Interviewer: The target is a ChrR-like cupin domain-containing protein from Streptomyces: MAGTEALARIDPVELYPGVTAHVLDWTSPADGSDPLPREAYVRFAPGSGYTEPDHHGDTSEIVVVVDGELQDEAGSYPVGSRIRGAQGSTHTPRSEQGCLLYVYFPQR

The starting binder is a nanobody: EVQLVESGGGLVQPGRSLTLSCAASGFLKRFHLVGWYRQAPGKQRELVAAIRGKRIKYADSVKGRFTISRDNAKNSIYLQMNSLRPEDTALYYCAARGFFDPEDIYWGQGTQVTVSS

Predicted complex (target, then binder):
């Protein structure tokens, strides 16, 4: 519930139908390049997911399942799961019951 | 998988207008950053105009003359170029970047704009 209240105060960005991102912090590049999300919550409505593969380029991300359960080709990830996206990896995440993820990028 | 295809370039006289279009295959709405870049021979690629979320940015050299827009329903990005000058001559590229990963970026092949008498 507390995380949901915080999300209501942040304009969401729809990534895919039923999958929204709520950015908590942005990079501030000194070289004038565009800011990137450093931290975000990502919410999956029940039955939603990415409709195309999510590619992890040279940047790793850390995903923590805060509520519900996330699924991908490798399996299911219940609350408390900490998932590290490997460089060059690809997966298509989804959530049948819905979930809330905390996503952050340690190298940013 | 996502492809961007530019059109609308050509040879025009100074002072004239052109509209560039960029058709995207796929779900354009997910691209938080869309934009137009240009590269003249012997120069670095430079930003012309970009939409990031609800914000629009223009290069100083085109402010007041160029207008970027996007139409998510048509999966298209546009650049209206008015009062064209010879120094606007360049290959113009459409770009779209996903929300989280800078490597989730797609570029078109480019469309040539030549402004000459």
């Amino acid at each position: 519930m507390a995380g949901t209240e915080a999300l209501a105060r942040i304009d969401p960005v729809e990534l895919y139908p039923g999958v929204t991102a709520h950015v908590l912090d942005w990079t501030s590049p000194a070289d004038g390049s565009d800011p990137l999300p450093r931290e975000a919550y990502v919410r999956f409505a029940p039955g939603s997911g990415y409709t195309e593969p999510d590619h992890h380029g040279d940047t790793s991300e850390i995903v923590v399942v805060v509520d519900g359960e996330l699924q991908d080709e490798a399996g299911s990830y219940p609350v408390g799961s900490r998932i590290r996206g490997a460089q060059g990896s690809t997966h298509t995440p989804r959530s049948e019951q819905g979930c809330l993820l905390y996503v952050y990028f340690p190298q940013r | 998988e996502v492809q961007l295809v530019e059109s609308g370039g050509g040879l025009v006289q100074p002072g004239r207008s052109l509209t560039l279009s960029c058709a995207a295959s796929g779900f354009l709405k997910r691209f938080h950053l869309v934009g137009w870049y240009r590269q003249a021979p012997g120069k670095q690629r430079e930003l012309v105009a970009a939409i990031r979320g609800k914000r629009i940015k223009y290069a100083d050299s085109v402010k007041g003359r160029f207008t970027i827009s996007r139409d998510n329903a048509k999966n298209s990005i546009y650049l209206q170029m008015n009062s064209l000058r010879p120094e606007d001559t360049a290959l113009y590229y459409c770009a779209a970047r996903g929300f989280f990963d800078p490597e989730d970026i797609y570029w078109g092949q480019g469309t040539q704009v030549t402004v000459s008498s």

Where do they meet?

Designer: All structures and binding effects here are computed, not measured. Numbering is sequential along each chain, without an antibody scheme. The binder's CDR3 loop sits against a hydrophobic patch including target Val13, Leu15, Trp26, Pro37 and Phe105. CDR1 lies along target Glu14 to Pro17, and CDR2 meets target Pro35. Acidic target residues, including Asp34, Glu52 and Asp58, border the site. Each design modifies the incumbent, the best so far.

Interviewer: What about Lys54Tyr with Phe100Asn?

Designer: Binder Lys54 has no steady partner, while Phe100 rests against target Leu15, Ala21, Pro37, Ala40, Val42 and Phe105, its backbone hydrogen-bonding to Arg108. The design ranks far lower, with no reliable binding arrangement. A small amide probably cannot replace the ring in that nonpolar pocket, though neither substitution is isolated.

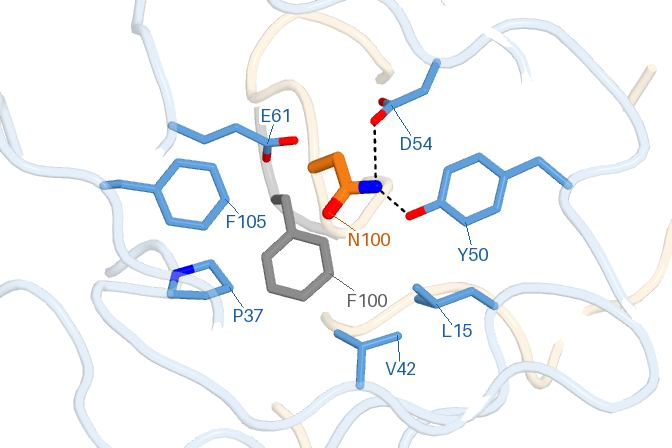
Phe100Asn near target Leu15, Pro37 and Phe105, with the old side chain gray, the new orange and target residues blue. Each close-up shows one of several predicted models, with close polar atoms joined by dashes; some don't hold up in repeat predictions, and the text doesn't count them.

Interviewer: And Pro102Tyr?

Designer: Binder Pro102 leans on target Leu36. Tyrosine is predicted to weaken binding greatly, and the nanobody's placement becomes uncertain. The large ring may not fit at this point in CDR3.

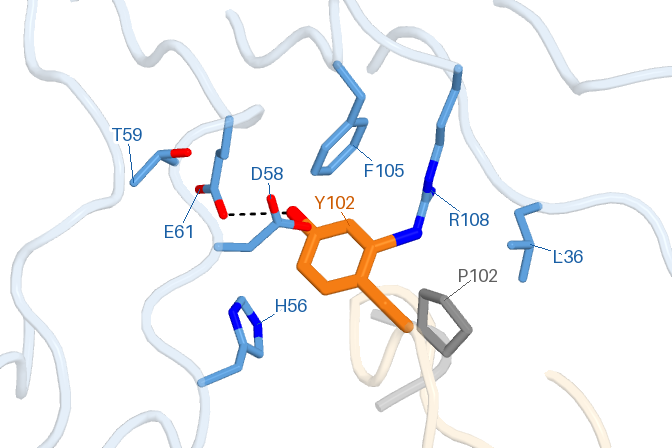
Pro102Tyr near target Leu36, His56 and Asp58.

Interviewer: How does Phe27Trp with Phe100Asp fare?

Designer: Binder Phe27 covers target Leu15, Tyr16 and Pro17, and binder Phe100 fills the pocket. This is a much poorer predicted binder, without a dependable pose. Burying a carboxylate is costly and is the likely cause, but the larger tryptophan could contribute.

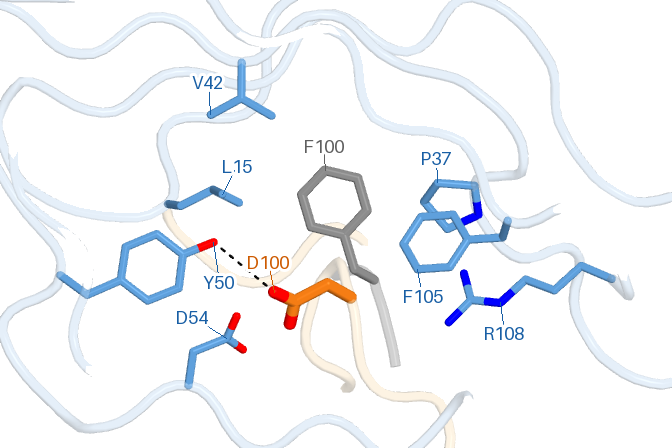
Phe100Asp with target Leu15, Val42 and Phe105.

Interviewer: What does Phe99Leu do?

Designer: Binder Phe99 contacts target Val13, Leu15, Ala21, Val23, Trp26 and Pro37. Leucine is predicted to strengthen binding greatly, and this design becomes the incumbent. It keeps those partners except Ala21. The smaller, flexible side chain presumably fits the patch more comfortably, so touching more residues need not be an advantage.

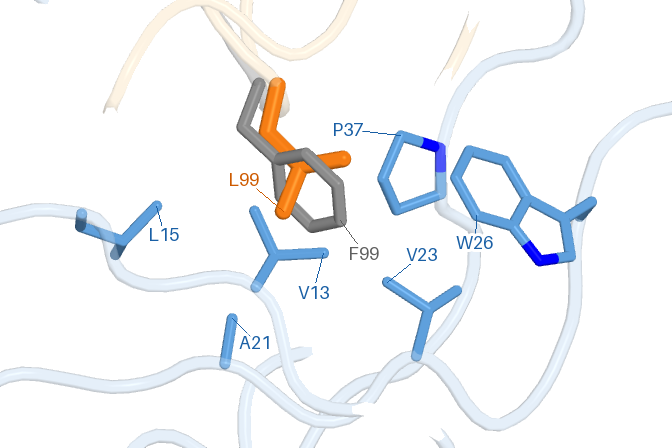
Phe99Leu among target Val13, Leu15, Val23 and Trp26.

Interviewer: What about Asp101Tyr with Pro102Asp?

Designer: Binder Asp101 hydrogen-bonds to the backbone of target Gly57, and Pro102 lies against target Leu36. The pair ranks higher and is carried forward. Tyr101 contacts target His56, Glu61 and Phe105, hydrogen-bonding to Glu61, while Asp102 only grazes target Leu36. Binder Arg97 also gains a hydrogen bond to the backbone of target Pro35. Tyrosine plausibly suits this mixed surface by offering both a ring and a hydroxyl, but the credit belongs to the pair.

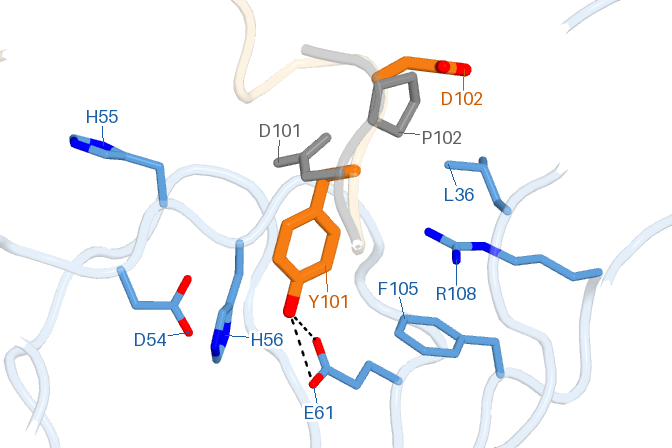
Asp101Tyr and Pro102Asp with target Leu36, His56, Glu61 and Phe105.

Interviewer: And Arg97Thr with Glu103Asp?

Designer: Binder Arg97 makes that backbone bond, and Glu103 rests on target Gly57. The combination is computed to be strongly unfavorable. Thr97 has no lasting contact, and Asp103 hardly reaches Gly57. Binder Leu33, Phe100 and Tyr101 also lose packing against target Asp34, Leu15 and Glu61, respectively. Shortening both side chains may unsettle the wider interface.

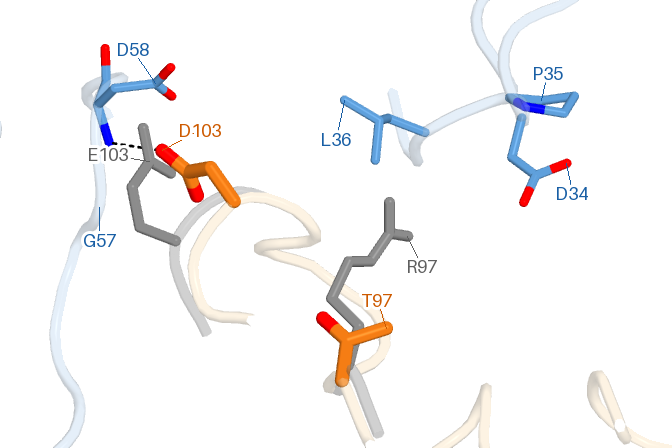
Arg97Thr and Glu103Asp near target Pro35, Gly57 and Asp58.

Interviewer: What happens with Tyr106Gln?

Designer: Binder Tyr106, in CDR3, has no consistent target contact. The design is less likely to bind, by the model. Glutamine finds no partner either. Elsewhere, binder Glu1 and His32 gain contacts, but Tyr101 loses packing against target Glu61, and binder Glu103 approaches the like-charged target Asp58. These mixed changes do not clearly explain the result.

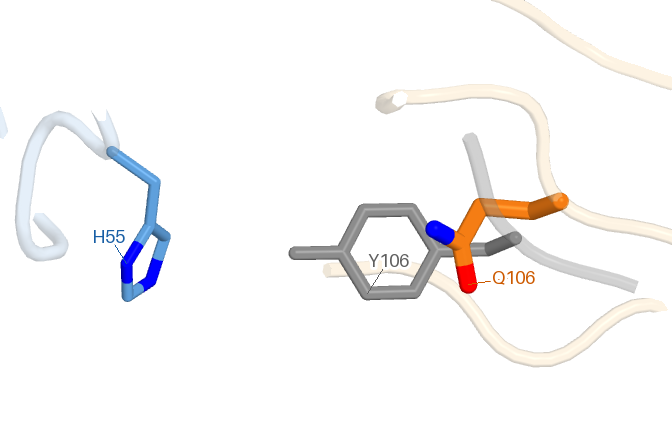
Tyr106Gln with target His55.

Interviewer: How about Arg97Asn with Gly98Thr?

Designer: Binder Arg97 bonds to the backbone of target Pro35, while binder Gly98 has no steady partner. This design ranks far lower and cannot be placed reliably. Asparagine lacks arginine's reach and charge, and threonine restricts the backbone more than glycine. Either could disturb CDR3.

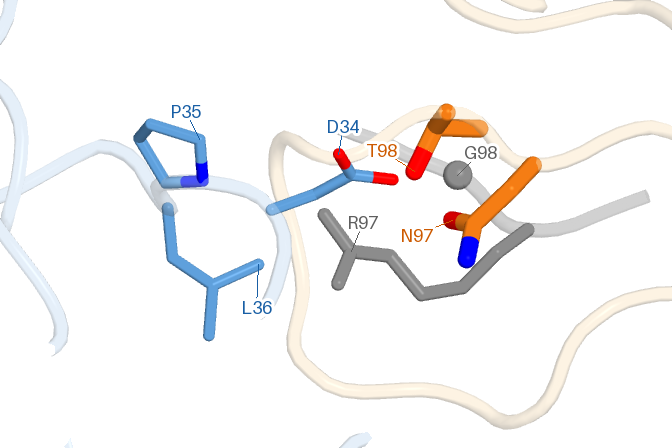
Arg97Asn and Gly98Thr beside target Asp34, Pro35 and Leu36.

Interviewer: And Lys29Ser with Tyr101Asn?

Designer: In CDR1, Lys29 forms a salt bridge with target Glu14, while binder Tyr101 engages target His56, Glu61 and Phe105. Predicted binding is about unchanged, so the incumbent stays. Ser29 hydrogen-bonds to the backbone of Glu14, as does the backbone of binder Arg30, and binder Lys54 reaches target Asp11. Asn101 only brushes the target around His56. Gains in CDR1 may offset losses in CDR3, or both substitutions may matter little.

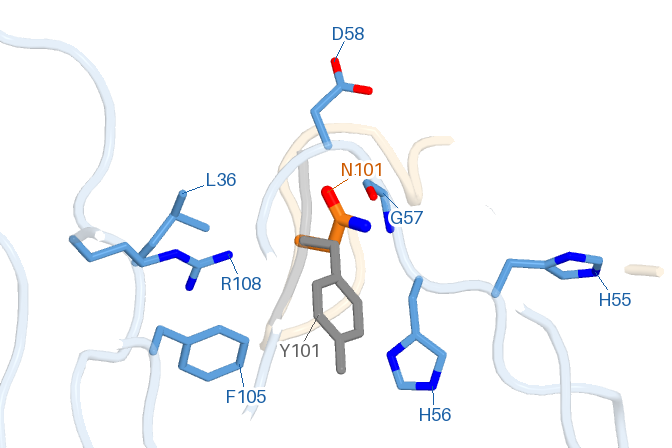
Tyr101Asn near target His55, His56, Gly57 and Arg108.

Interviewer: What of Tyr101Asp with Asp102Gln?

Designer: Binder Tyr101 bonds to target Glu61, and Asp102 skims target Leu36. The result is a far poorer predicted binder. Gln102 settles against Leu36, but Asp101 loses tyrosine's partners, and binder Leu33, Arg52 and Glu103 lose packing too. A carboxylate at 101 may be unwelcome near the target's acids, though removing the charge at 102 could also matter.

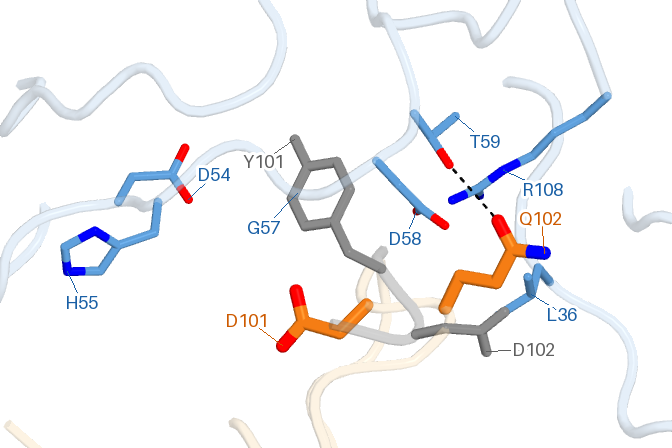
Tyr101Asp and Asp102Gln near target Leu36, Asp54 and Asp58.

Interviewer: And Tyr101Leu alone?

Designer: This replaces the ring against target His56 and Phe105 and the hydrogen bond to Glu61. It is computed to be highly unfavorable, leaving no trustworthy pose. The partly polar surface probably suits an uncharged hydrogen-bonding group better than a branched hydrocarbon.

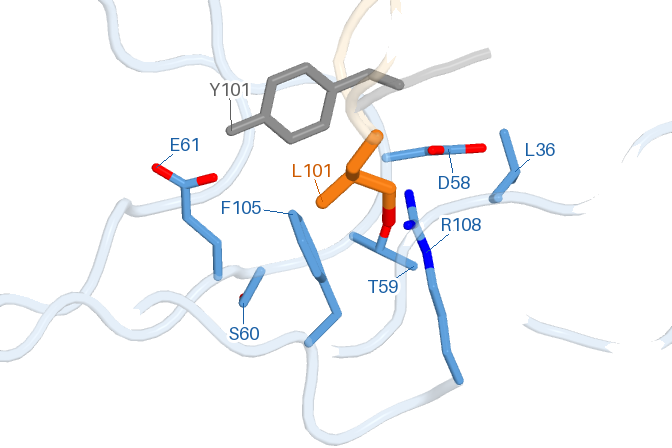
Tyr101Leu with target Glu61, Phe105 and Arg108.

Interviewer: What does Asp102Glu do?

Designer: Binder Asp102 makes only glancing contact with target Leu36. The design ranks about level, and aspartate stays. Glutamate lies more fully against Leu36 while keeping the charge, suggesting that this extra packing is worth little.

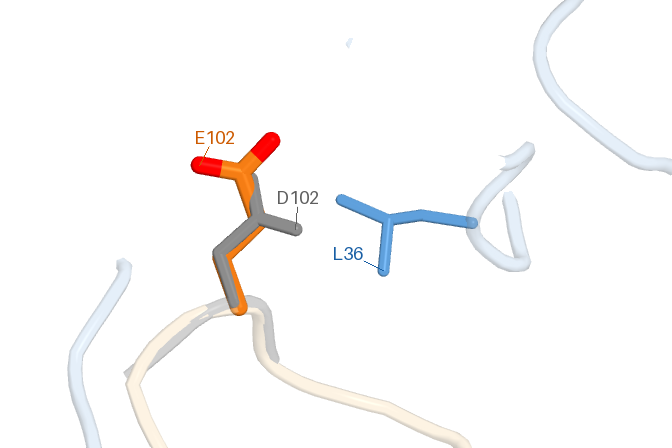
Asp102Glu beside target Leu36.

Interviewer: How does Lys29Tyr with Arg52Ile fare?

Designer: Binder Lys29 pairs with target Glu14, and Arg52, in CDR2, rests on target Pro35. Together the substitutions are predicted to weaken binding. Tyr29 scarcely meets Glu14, Ile52 just grazes target Asp34, and binder Phe100 loses target Leu15. Removing positive charges beside an acidic surface, without new hydrogen bonds in return, is a plausible cost.

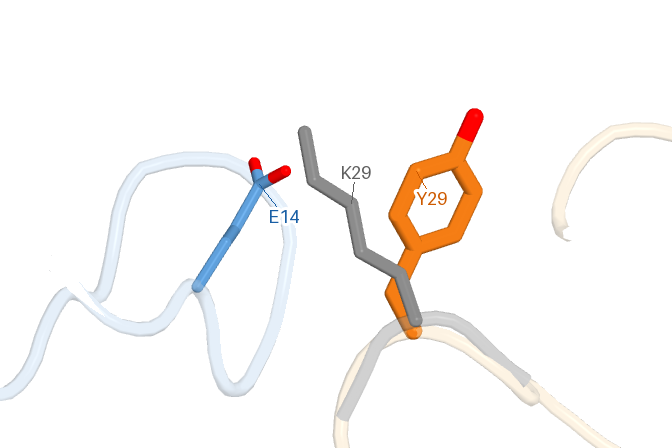
Lys29Tyr beside target Glu14.

Interviewer: What about Leu99His?

Designer: Binder Leu99 sits among target Val13, Leu15, Val23, Trp26 and Pro37. With histidine, the nanobody is much less likely to bind, by the model. No convincing complex emerges, probably because the polar ring gives up water without finding hydrogen-bond partners.

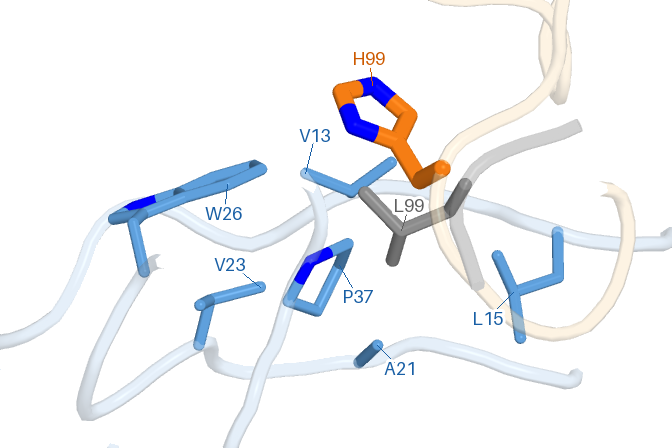
Leu99His among target Val13, Val23 and Trp26.

Interviewer: And Arg52Val with Leu99Ile?

Designer: Binder Arg52 touches target Pro35, and binder Leu99 occupies the hydrophobic patch. The design ranks far lower, with its position unresolved. Isoleucine branches nearer the backbone than leucine and may fit badly, but losing the arginine could also be responsible.

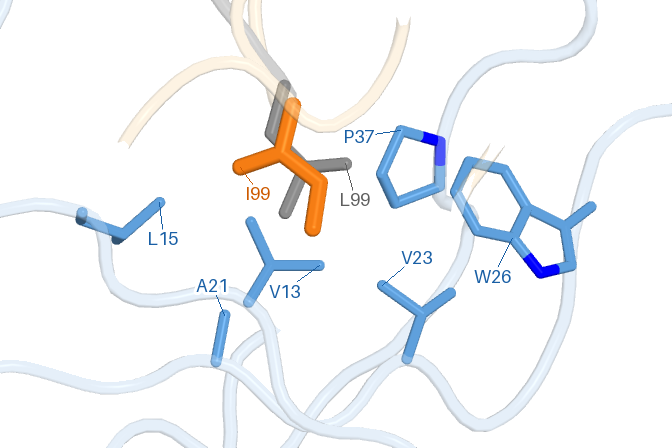
Leu99Ile among target Leu15, Val23 and Pro37.

Interviewer: What happens with Arg52Lys and Phe100Tyr?

Designer: Binder Arg52 again starts on target Pro35, with Phe100 in the nonpolar pocket. The pair is predicted to weaken binding sharply, and no reliable pose remains. Both substitutions are conservative, yet the pocket may not accommodate a hydroxyl. Lysine's share cannot be separated out.

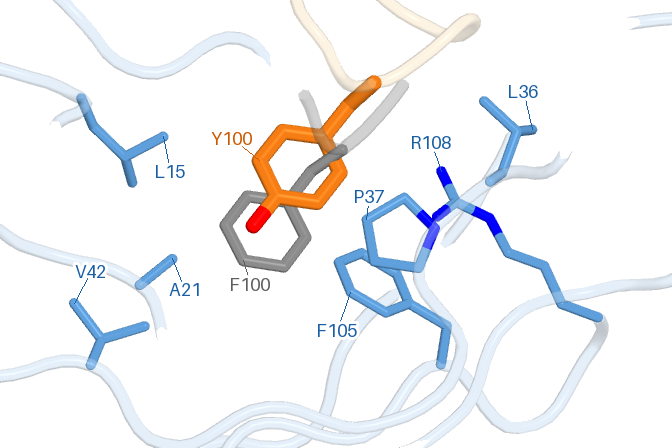
Phe100Tyr with target Ala21, Val42 and Phe105.

Interviewer: How about Lys29Ser with Leu33Lys?

Designer: Binder Lys29 has its salt bridge to target Glu14, and Leu33, also in CDR1, lies against target Asp34. This is a better predicted binder and becomes the incumbent. Binder Ser29 and Arg30 again hydrogen-bond to the Glu14 backbone, while binder Lys33 and Arg52 both form salt bridges with Asp34. Binder Arg97 loses its bond to target Pro35, and Tyr101 loses packing against target Glu61 but keeps the hydrogen bond. Matching Asp34 with positive charge probably helps, although neither substitution appears alone.

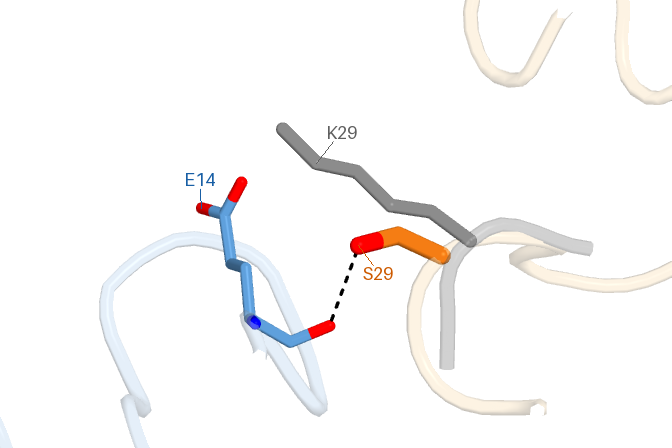
Lys29Ser beside target Glu14.

Interviewer: And Arg52Gln with Tyr101Asn?

Designer: Binder Arg52 now engages target Asp34 and Pro35, and Tyr101 meets target Glu61 and Phe105. The pair is computed to be unfavorable. Gln52 touches Asp34 without a salt bridge, and Asn101 makes only light contacts. Binder Arg97 picks up a salt bridge to Asp34, apparently too little to compensate.

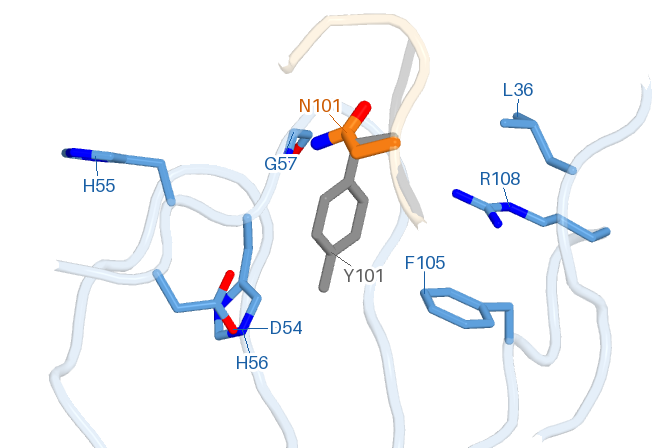
Tyr101Asn near target His56, Phe105 and Arg108.

Interviewer: Which design is best overall?

Designer: The one carrying Lys29Ser, Leu33Lys, Phe99Leu, Asp101Tyr and Pro102Asp. It ranks far higher than the start and has a confidently predicted interface. Its sequence is: EVQLVESGGGLVQPGRSLTLSCAASGFLSRFHKVGWYRQAPGKQRELVAAIRGKRIKYADSVKGRFTISRDNAKNSIYLQMNSLRPEDTALYYCAARGLFYDEDIYWGQGTQVTVSS

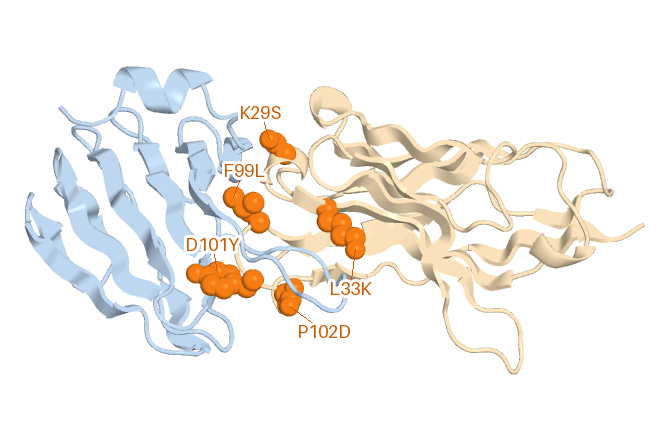
The final complex, with the target pale blue, the binder pale orange and side chains that differ from the start as orange spheres.

Interviewer: What does this target want from a binder?

Designer: The predictions favor a closely fitted hydrophobic center in CDR3. Leucine at 99, against target Val13, Val23 and Trp26, has the clearest support. Phenylalanine at 100 fills the adjoining pocket, and every design replacing it ranks far lower, though each carries another substitution. Position 101 appears to prefer an uncharged hydrogen-bonding side chain, with tyrosine reaching target Glu61. At 102, either acid serves.

Around that center, they favor positive side chains at binder 33 and 52 facing target Asp34. The best design also keeps Phe27 and Arg30 against target Leu15 and Tyr16, with serine at 29 bonding to the target backbone.

They disfavor histidine or phenylalanine at binder 99, polar groups at 100, leucine or aspartate at 101, and tyrosine at 102. Binder Arg97, Gly98 and Tyr106 are best retained, since even residues with little direct contact may support the loop that carries the interface.